The target was diaminopimelate epimerase from Streptococcus, possibly a single domain of it.

Target sequence: MKEKIYHPQLEHSAKNMGSGGLEVLSTPALVAFMENLAYEVLQENLPKGQSSVGTQISIEHLAASPIHQTIRIQINEWKKDGRKHIFTLQAYANQTLLATAQHTRYIVDVERFLGKLS

Starting minibinder sequence: SDDRRWRGSVDVRATATERDDGRVTLNATVILRSGDDEFRYSLTANFFRPDFKSPALLIALLRPTFPVDFFPVERRRRANGFDLRVAARIRRLS

Structure prediction before any mutation:
């Protein structure tokens, strides 16, 4: 099972990200951390010239956590369908489930993808 | 003086739906267009804390993903929530 430990800082709080008034971990920060893990896991096995782009995420943010609480994010399921990769992720503070998500990424050729955006 | 610049458009649409239990569901779609090419990104988020009266939440969710600057444009009240719009400007690429 792939997982990563995140150490949120004050910049990741709901107050500082503008998503709320409290110094608790924000949903946008959780999204960013979850996408980061999926990105890194895919990138470990891609040849030079390839990367991945996110095309979808759905997240259920189920519980609050203090901003400096250490967060463990894990990939519970990983499905591959050609260039499409679908991840199921969970975020924990200790034994408390903070969030669940499903996230889709597509493998792209970097040079060709950037050429389309030019 | 030959900066390479992205020449396209960004459209962002979002709806925030208020639930009876105090949670909010945010649905958003970002569409990047360049010439005949199109890239879509969709997001659904369900929050237990509903400070969604400002586009700031949407901007915070999207800013790490895209090389564009987002600006609030409007928030329009609906029966069960809000329609949210943001403007985007393409950040200079080099």

Nothing here was measured experimentally; all structures and binding effects are computational predictions.

## Candidate 1

The edit p.Thr44Ser fell in the binder's third strand, where Thr44 made backbone hydrogen bonds with target Ile57 and Ile59 and rested against Ser58. Predicted binding was about the same, and the edit was not kept. Serine retained all these contacts, probably because pairing between strands depends on the backbone and had little need of threonine's methyl group.

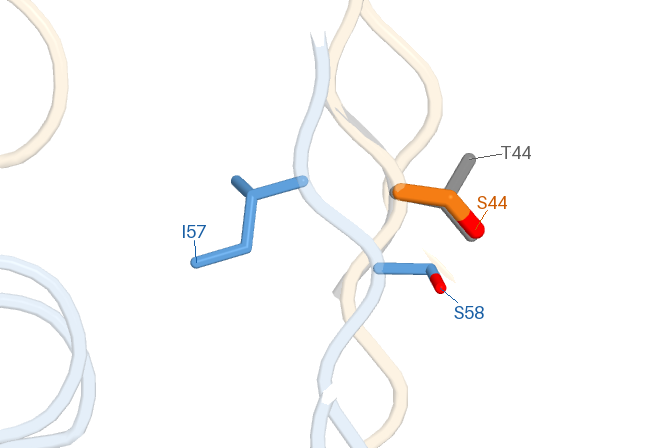
The p.Thr44Ser edit beside target Ile57 and Ser58, with the old side chain gray, the new one orange and target residues blue. These views use one predicted model apiece and draw its polar contacts as dashes; only those that persist from model to model count as bonds in the text.

## Candidate 2

This candidate combined p.Ala45Val, p.Phe48Gly and p.Ala60Val. In the third strand, Ala45 grazed target Ile59, and Phe48 lay against target His61, Leu62, Ala63 and Ala64. Ala60, in the fourth strand, met target Met17 and Pro28.

The candidate was predicted to bind more weakly and was dropped. It could not be placed reliably on the target, so its contacts were unknown. Glycine may have removed useful surface and loosened the strand, but either valine could also have contributed.

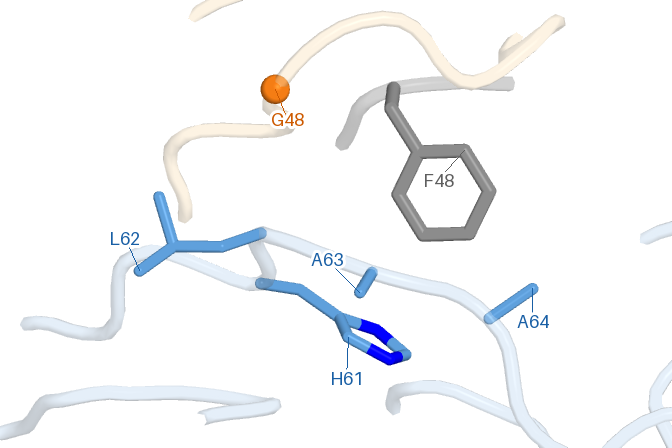
The p.Phe48Gly edit with target His61, Leu62, Ala63 and Ala64.

## Candidate 3

Both p.Ala56Ser and p.Ala60Trp altered the fourth strand, where Ala56 touched target Gly18 and Ala60 touched target Met17 and Pro28. The calculation neither favored nor disfavored the pair, and the starting design stayed. Ser56 made no lasting contact, Trp60 met only Met17, and binder Tyr41 picked up target Gln56. Position 60 apparently had room for a large ring without obviously profiting from it.

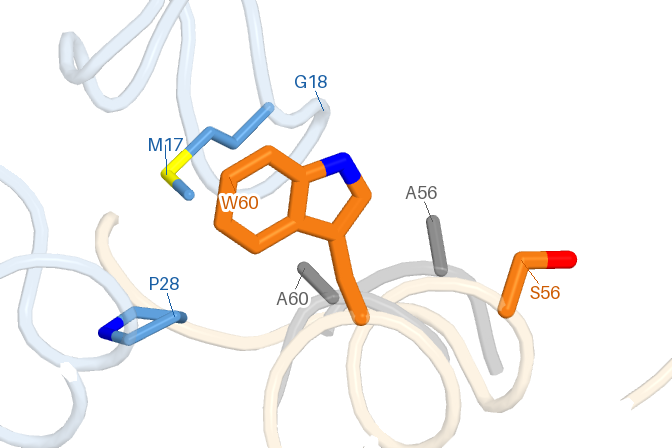
The p.Ala60Trp and p.Ala56Ser edits near target Met17, Gly18 and Pro28.

## Candidate 4

The edits were p.Asn46Ser and p.Phe82Val. Asn46, in the third strand, paired through its backbone with target Ile59 and His61, and also touched and hydrogen-bonded to target Glu60. Phe82, in the sixth strand, had no regular contact with the target.

Predicted to bind more tightly, this became the best design so far, and both edits were carried forward. Ser46 kept only the backbone bonds, Val82 stayed off the interface, and binder Phe48 lost target His61. The contacts did not explain the gain.

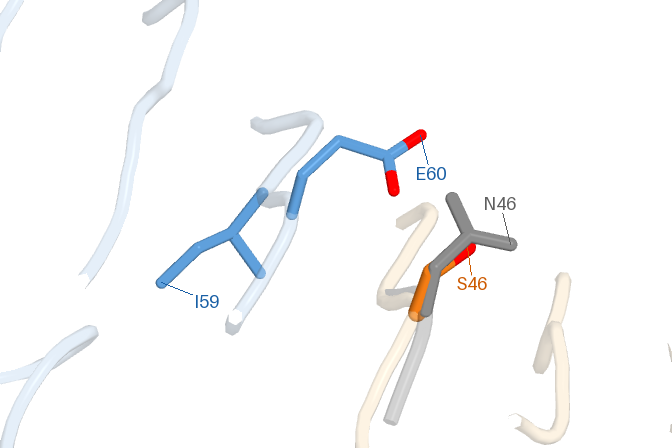
The p.Asn46Ser edit beside target Ile59 and Glu60.

## Candidate 5

Here p.Arg19Asn, p.Arg33Ser and p.Phe48Leu were made together. Arg19, in the first strand, brushed target Glu60; Arg33, in the second, made no consistent contact; and Phe48 leaned on target Leu62 and Ala63.

The candidate performed about as well in silico as the best design so far and was not adopted. Asn19 and Ser33 did not engage the target, Leu48 only skimmed target His61 and Leu62, and binder Arg23 lost its salt bridge to Glu60. Neither that bridge nor a ring at position 48 seemed essential.

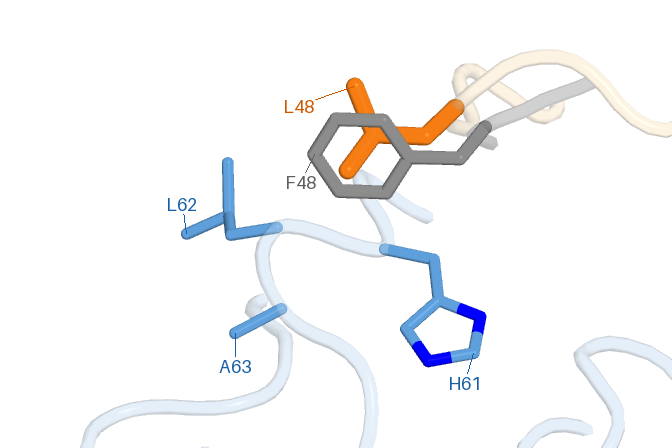
The p.Phe48Leu edit with target His61, Leu62 and Ala63.

## Candidate 6

With p.Ala60Asp, an acid replaced the fourth-strand alanine next to target Pro28. Binding was predicted to be essentially unchanged, and alanine stayed. Asp60 touched target Met17 and Pro28, while binder Trp6 gained target Ser118. Tolerance of both aspartate and tryptophan suggested a partly exposed position, since burying a charge is usually costly.

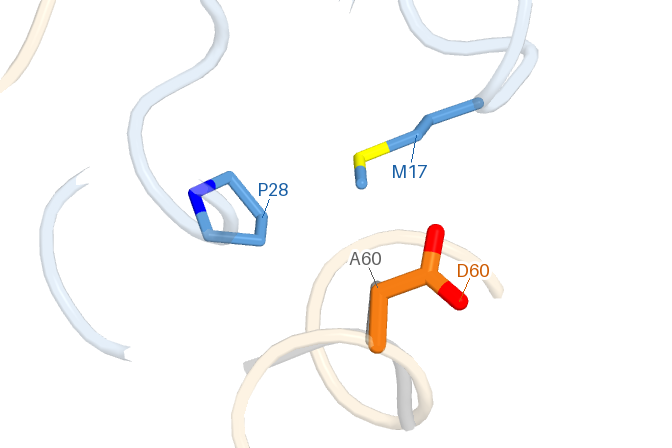
The p.Ala60Asp edit beside target Met17 and Pro28.

## Candidate 7

This candidate carried p.Trp6His, p.Tyr41His and p.Ser42Asn. Trp6, in a loop, touched target Leu117. In the third strand, Tyr41 hydrogen-bonded to target Glu35 and covered Gly54, Thr55 and Gln56, while Ser42 made backbone bonds with target Thr55 and Ile57.

The set was disfavored by the calculation and discarded. His6 left Leu117, and His41 traded the Glu35 bond for one to the Gly54 backbone while still touching Thr55 and Gln56. Asn42 preserved the strand pairing. The smaller rings plausibly lacked tryptophan's nonpolar surface and tyrosine's reach, though no edit was tested alone.

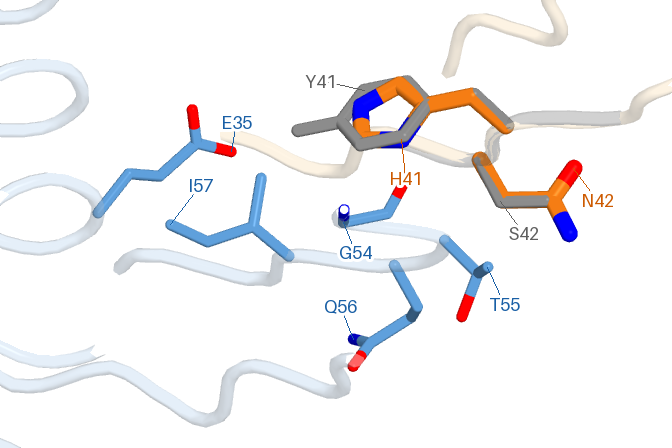
The p.Tyr41His and p.Ser42Asn edits with target Glu35, Gly54, Thr55, Gln56 and Ile57.

## Candidate 8

The edit p.Arg33Ser returned alongside p.Pro55Phe and p.Ala56Pro. Neither Arg33 nor fourth-strand Pro55 held a contact with the target, and Ala56 only grazed target Met17.

This candidate was expected to be a stronger binder and became the best design so far, with all three edits retained. None of the new residues contacted the target consistently, and binder Phe47 lost target Thr27. Moving the rigid proline along by one position may have reshaped the backbone, but the contacts offered no explanation.

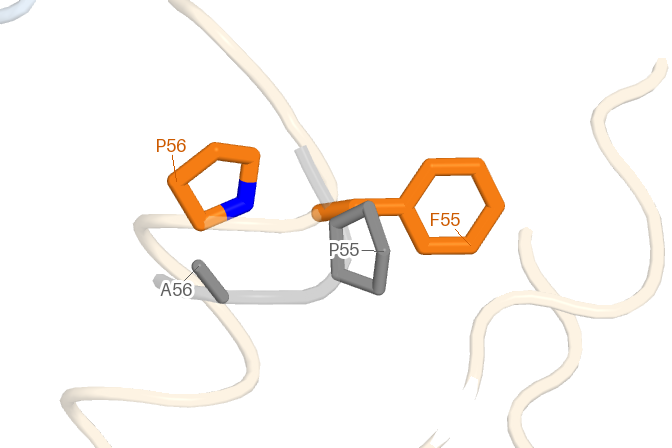
The p.Ala56Pro and p.Pro55Phe edits, with no target residue close enough to draw.

## Candidate 9

The single edit p.Leu62Gly removed a binder loop side chain that had no stable contact with the target. It was predicted to improve binding and was carried forward into the best design so far.

Gly62 itself just reached target Val53. Elsewhere, binder Tyr41 gained target Ile57, Phe47 regained target Thr27, and Arg49 met target Ser19. Binder Leu43 lost Ile57, and binder Leu57 and Ala60 lost target Pro28. Glycine's small size and flexibility may have let the binder settle differently.

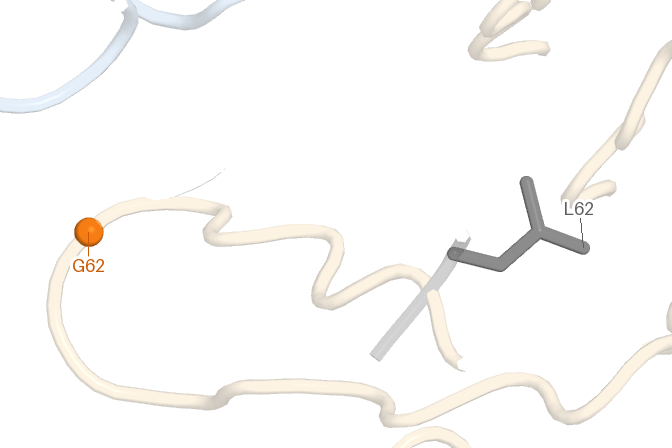
The p.Leu62Gly edit, with the old binder overlaid on the new pose and no target residue near enough to show.

## Candidate 10

The reversion p.Ser46Asn replaced a serine that made backbone bonds with target Ile59 and His61 and now touched Glu60. The calculation showed no clear preference, so serine remained. Asn46 made the same contacts, and binder Leu61 gained target Val53. The backbone probably mattered most here, which hinted that p.Phe82Val had contributed to candidate 4's gain, although the surrounding design had since changed.

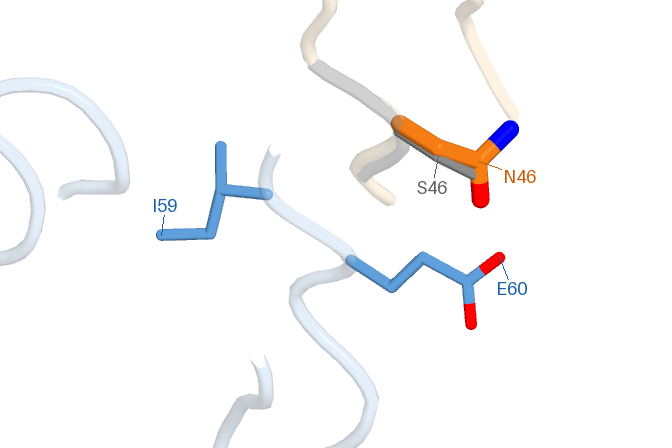
The p.Ser46Asn edit beside target Ile59 and Glu60.

## Candidate 11

This candidate paired p.Arg49Glu with p.Phe55Ile. Third-strand Arg49 lay against target Ala14 and Ser19, and Phe55 by now rested on target Thr27 and Pro28.

It was predicted to bind much more weakly and was set aside. Glu49 disengaged, and Ile55 kept only Pro28. Binder Lys53 and Ser54 lost backbone bonds to target Gly18 and Ser19, respectively. The long arginine and flat ring may have braced the binder's loop against the target's, though their separate roles were unresolved.

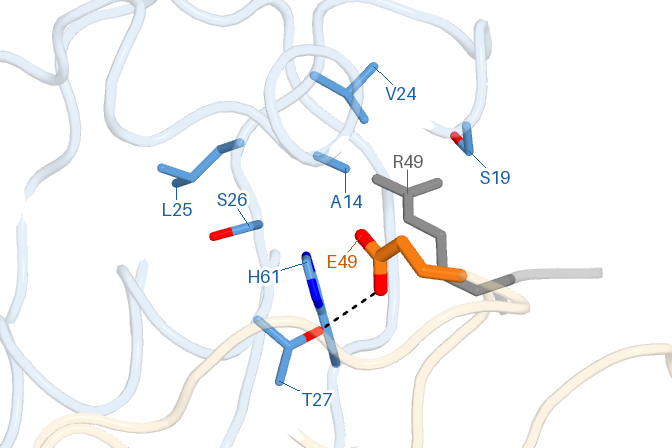
The p.Arg49Glu edit with nearby target residues, including Ala14, Ser19 and Thr27.

## Candidate 12

The edits were p.Phe39Gln, p.Phe55Leu and p.Leu61Glu. Third-strand Phe39 touched target Phe113, Phe55 covered target Thr27 and Pro28, and Leu61, in a binder loop, met target Phe113 and Leu117.

The candidate underperformed by a wide margin in silico and was not kept. The binder moved on the target, leaving Leu55 and Glu61 without lasting contacts and Gln39 only brushing target Val53, Gly54, Thr55 and Phe113. Binder Arg49 lost target Ser19, and binder Ser54 lost target Gly18. Polar groups probably suited the oily Phe113 and Leu117 patch poorly, although losing the ring at position 55 could also have mattered.

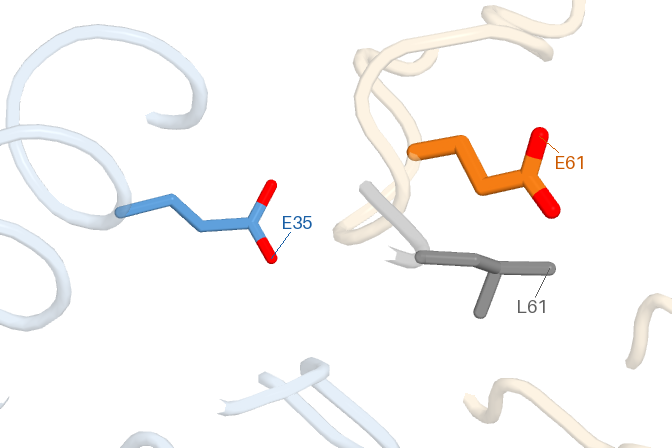
The p.Leu61Glu edit and target Glu35, with the old binder overlaid on the new pose.

## Candidate 13

Next came p.Arg19Asp, p.Ser34Ala and p.Pro56Ser. Arg19 was off the interface, second-strand Ser34 skimmed target Lys116, and Pro56 now sat against target Met17 and Pro28.

Together they were predicted to impair binding severely and were dropped. In an altered pose, Asp19 stayed clear of the target, Ala34 met target Leu117, and Ser56 only grazed Pro28. Binder Lys53 and Ser54 lost their backbone bonds to target Gly18, and binder Arg23 its bond to the target His61 backbone. Serine at position 56 had been tolerated in candidate 3, so any need for proline probably belonged to this later arrangement.

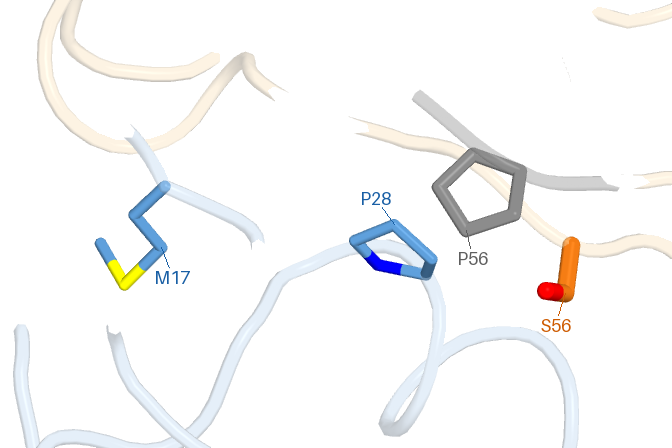
The p.Pro56Ser edit beside target Met17 and Pro28.

## Candidate 14

The edit p.Phe47Tyr added a hydroxyl to the third-strand ring lying on target Thr27. This candidate was expected to be a weaker binder, and phenylalanine stayed. Tyr47 kept Thr27 and added target His61, while binder Ser54 stopped resting on target Gly18 and hydrogen-bonded to the target Met17 backbone. The hydroxyl may have crowded the site or been shielded from water without finding a partner.

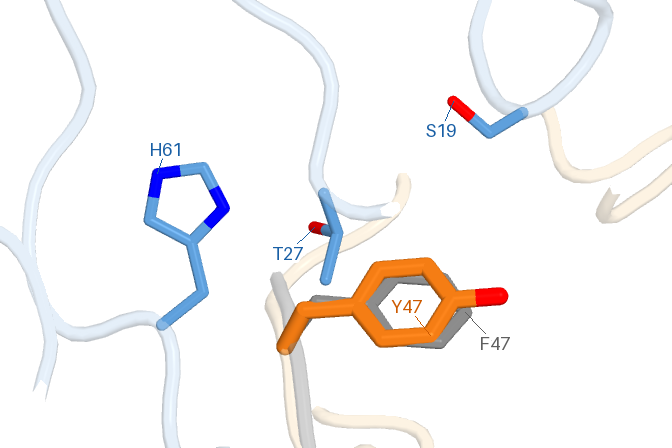
The p.Phe47Tyr edit with target Ser19, Thr27 and His61.

## Candidate 15

This candidate combined p.Phe39Met, p.Pro56Phe and p.Gly62Phe. Phe39 had touched target Phe113, Pro56 target Met17 and Pro28, and Gly62, faintly, target Val53.

The calculation strongly disfavored it, and the edits were discarded. As the binder repositioned, Met39 held Phe113, Phe56 disengaged, and Phe62 reached target Ile57. Gains elsewhere included a salt bridge from binder Arg19 to target Glu60, but binder Tyr41 lost Ile57, and both backbone bonds to target Gly18 disappeared. Bulk at position 56 or 62 may have disturbed the fit.

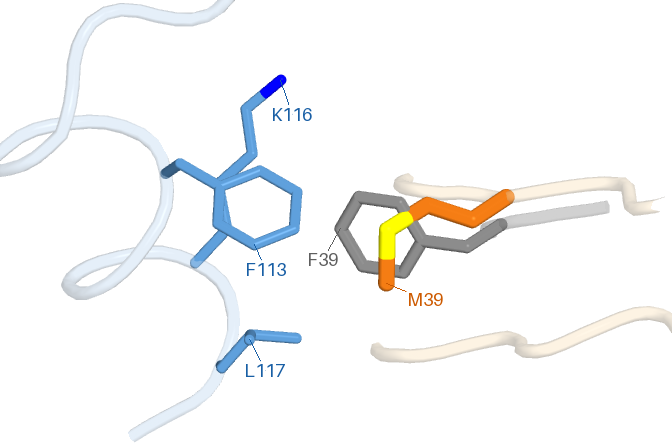
The p.Phe39Met edit with target Phe113, Lys116 and Leu117.

## Candidate 16

The edits p.Phe55Leu and p.Pro56Glu replaced the neighbors that together covered target Met17, Thr27 and Pro28. The candidate was predicted to bind far more weakly and was not adopted.

The binder sat differently, with neither new residue holding a contact. Binder Ser46 gained a hydrogen bond to target Glu60 and binder Leu57 reached Pro28, but binder Arg23, Tyr41 and Lys53 lost target His61, Ile57 and Gly18, respectively. The phenylalanine and proline pair likely supplied both nonpolar surface and a backbone shape that positioned the preceding loop.

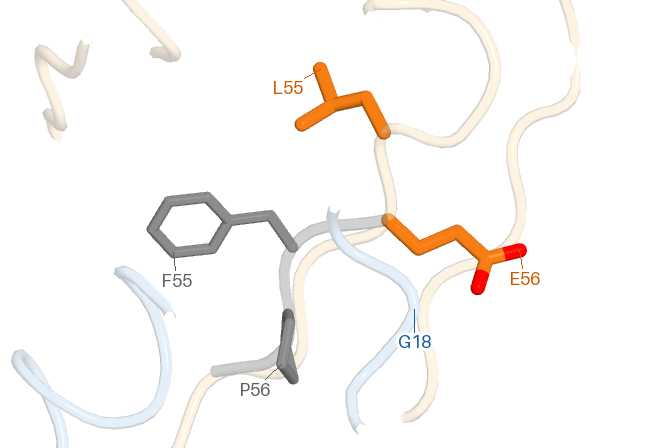
The p.Phe55Leu and p.Pro56Glu edits near target Gly18, with the old binder overlaid on the new pose.

## Best design overall

Candidate 9 was the best design, carrying p.Arg33Ser, p.Asn46Ser, p.Pro55Phe, p.Ala56Pro, p.Leu62Gly and p.Phe82Val. It was predicted to bind much more tightly than the starting design, with a confidently modelled interface.

Final sequence: SDDRRWRGSVDVRATATERDDGRVTLNATVILSSGDDEFRYSLTASFFRPDFKSFPLLIALGRPTFPVDFFPVERRRRANGVDLRVAARIRRLS

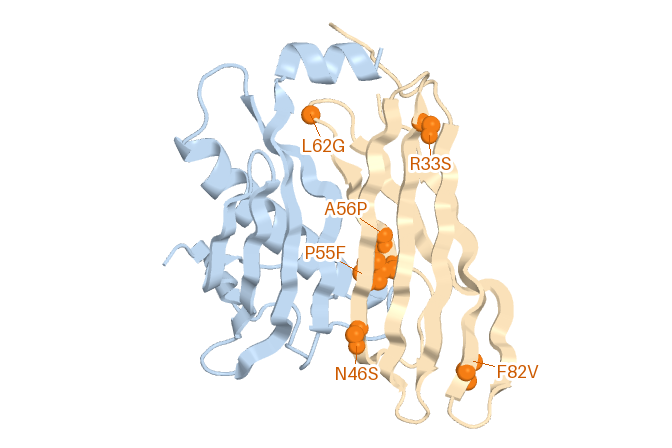
The final complex, with the target pale blue, the binder pale orange and side chains that differ from the start as orange spheres.

## What the predictions favored

The favored designs paired a strand with target Thr55, Ile57, Ile59 and His61 through the backbone of binder positions 42, 44 and 46. Small polar side chains sufficed there. Beside them, binder Tyr41 offered a ring for target Gly54 through Ile57 and a hydroxyl for target Glu35.

At the target's Ala14 to Pro28 region, the predictions favored phenylalanine at binder positions 47 and 55, proline at 56 and arginine at 49, with the backbone of binder Lys53 and Ser54 bonded to target Gly18 and Ser19. Every strongly disfavored candidate replaced Phe55 or Pro56 and lost some of these bonds, though always with multiple edits. At target Phe113 and Leu117, nonpolar binder residues were preferred: Trp6, Phe39 and Leu61.

Single edits supported glycine over leucine at binder position 62 and argued against tyrosine at 47. Evidence from combined edits also counseled against acids at binder positions 49, 56 and 61, a polar residue at 39, smaller rings at 6 and 41, glycine at 48, and bulk at 56 or 62.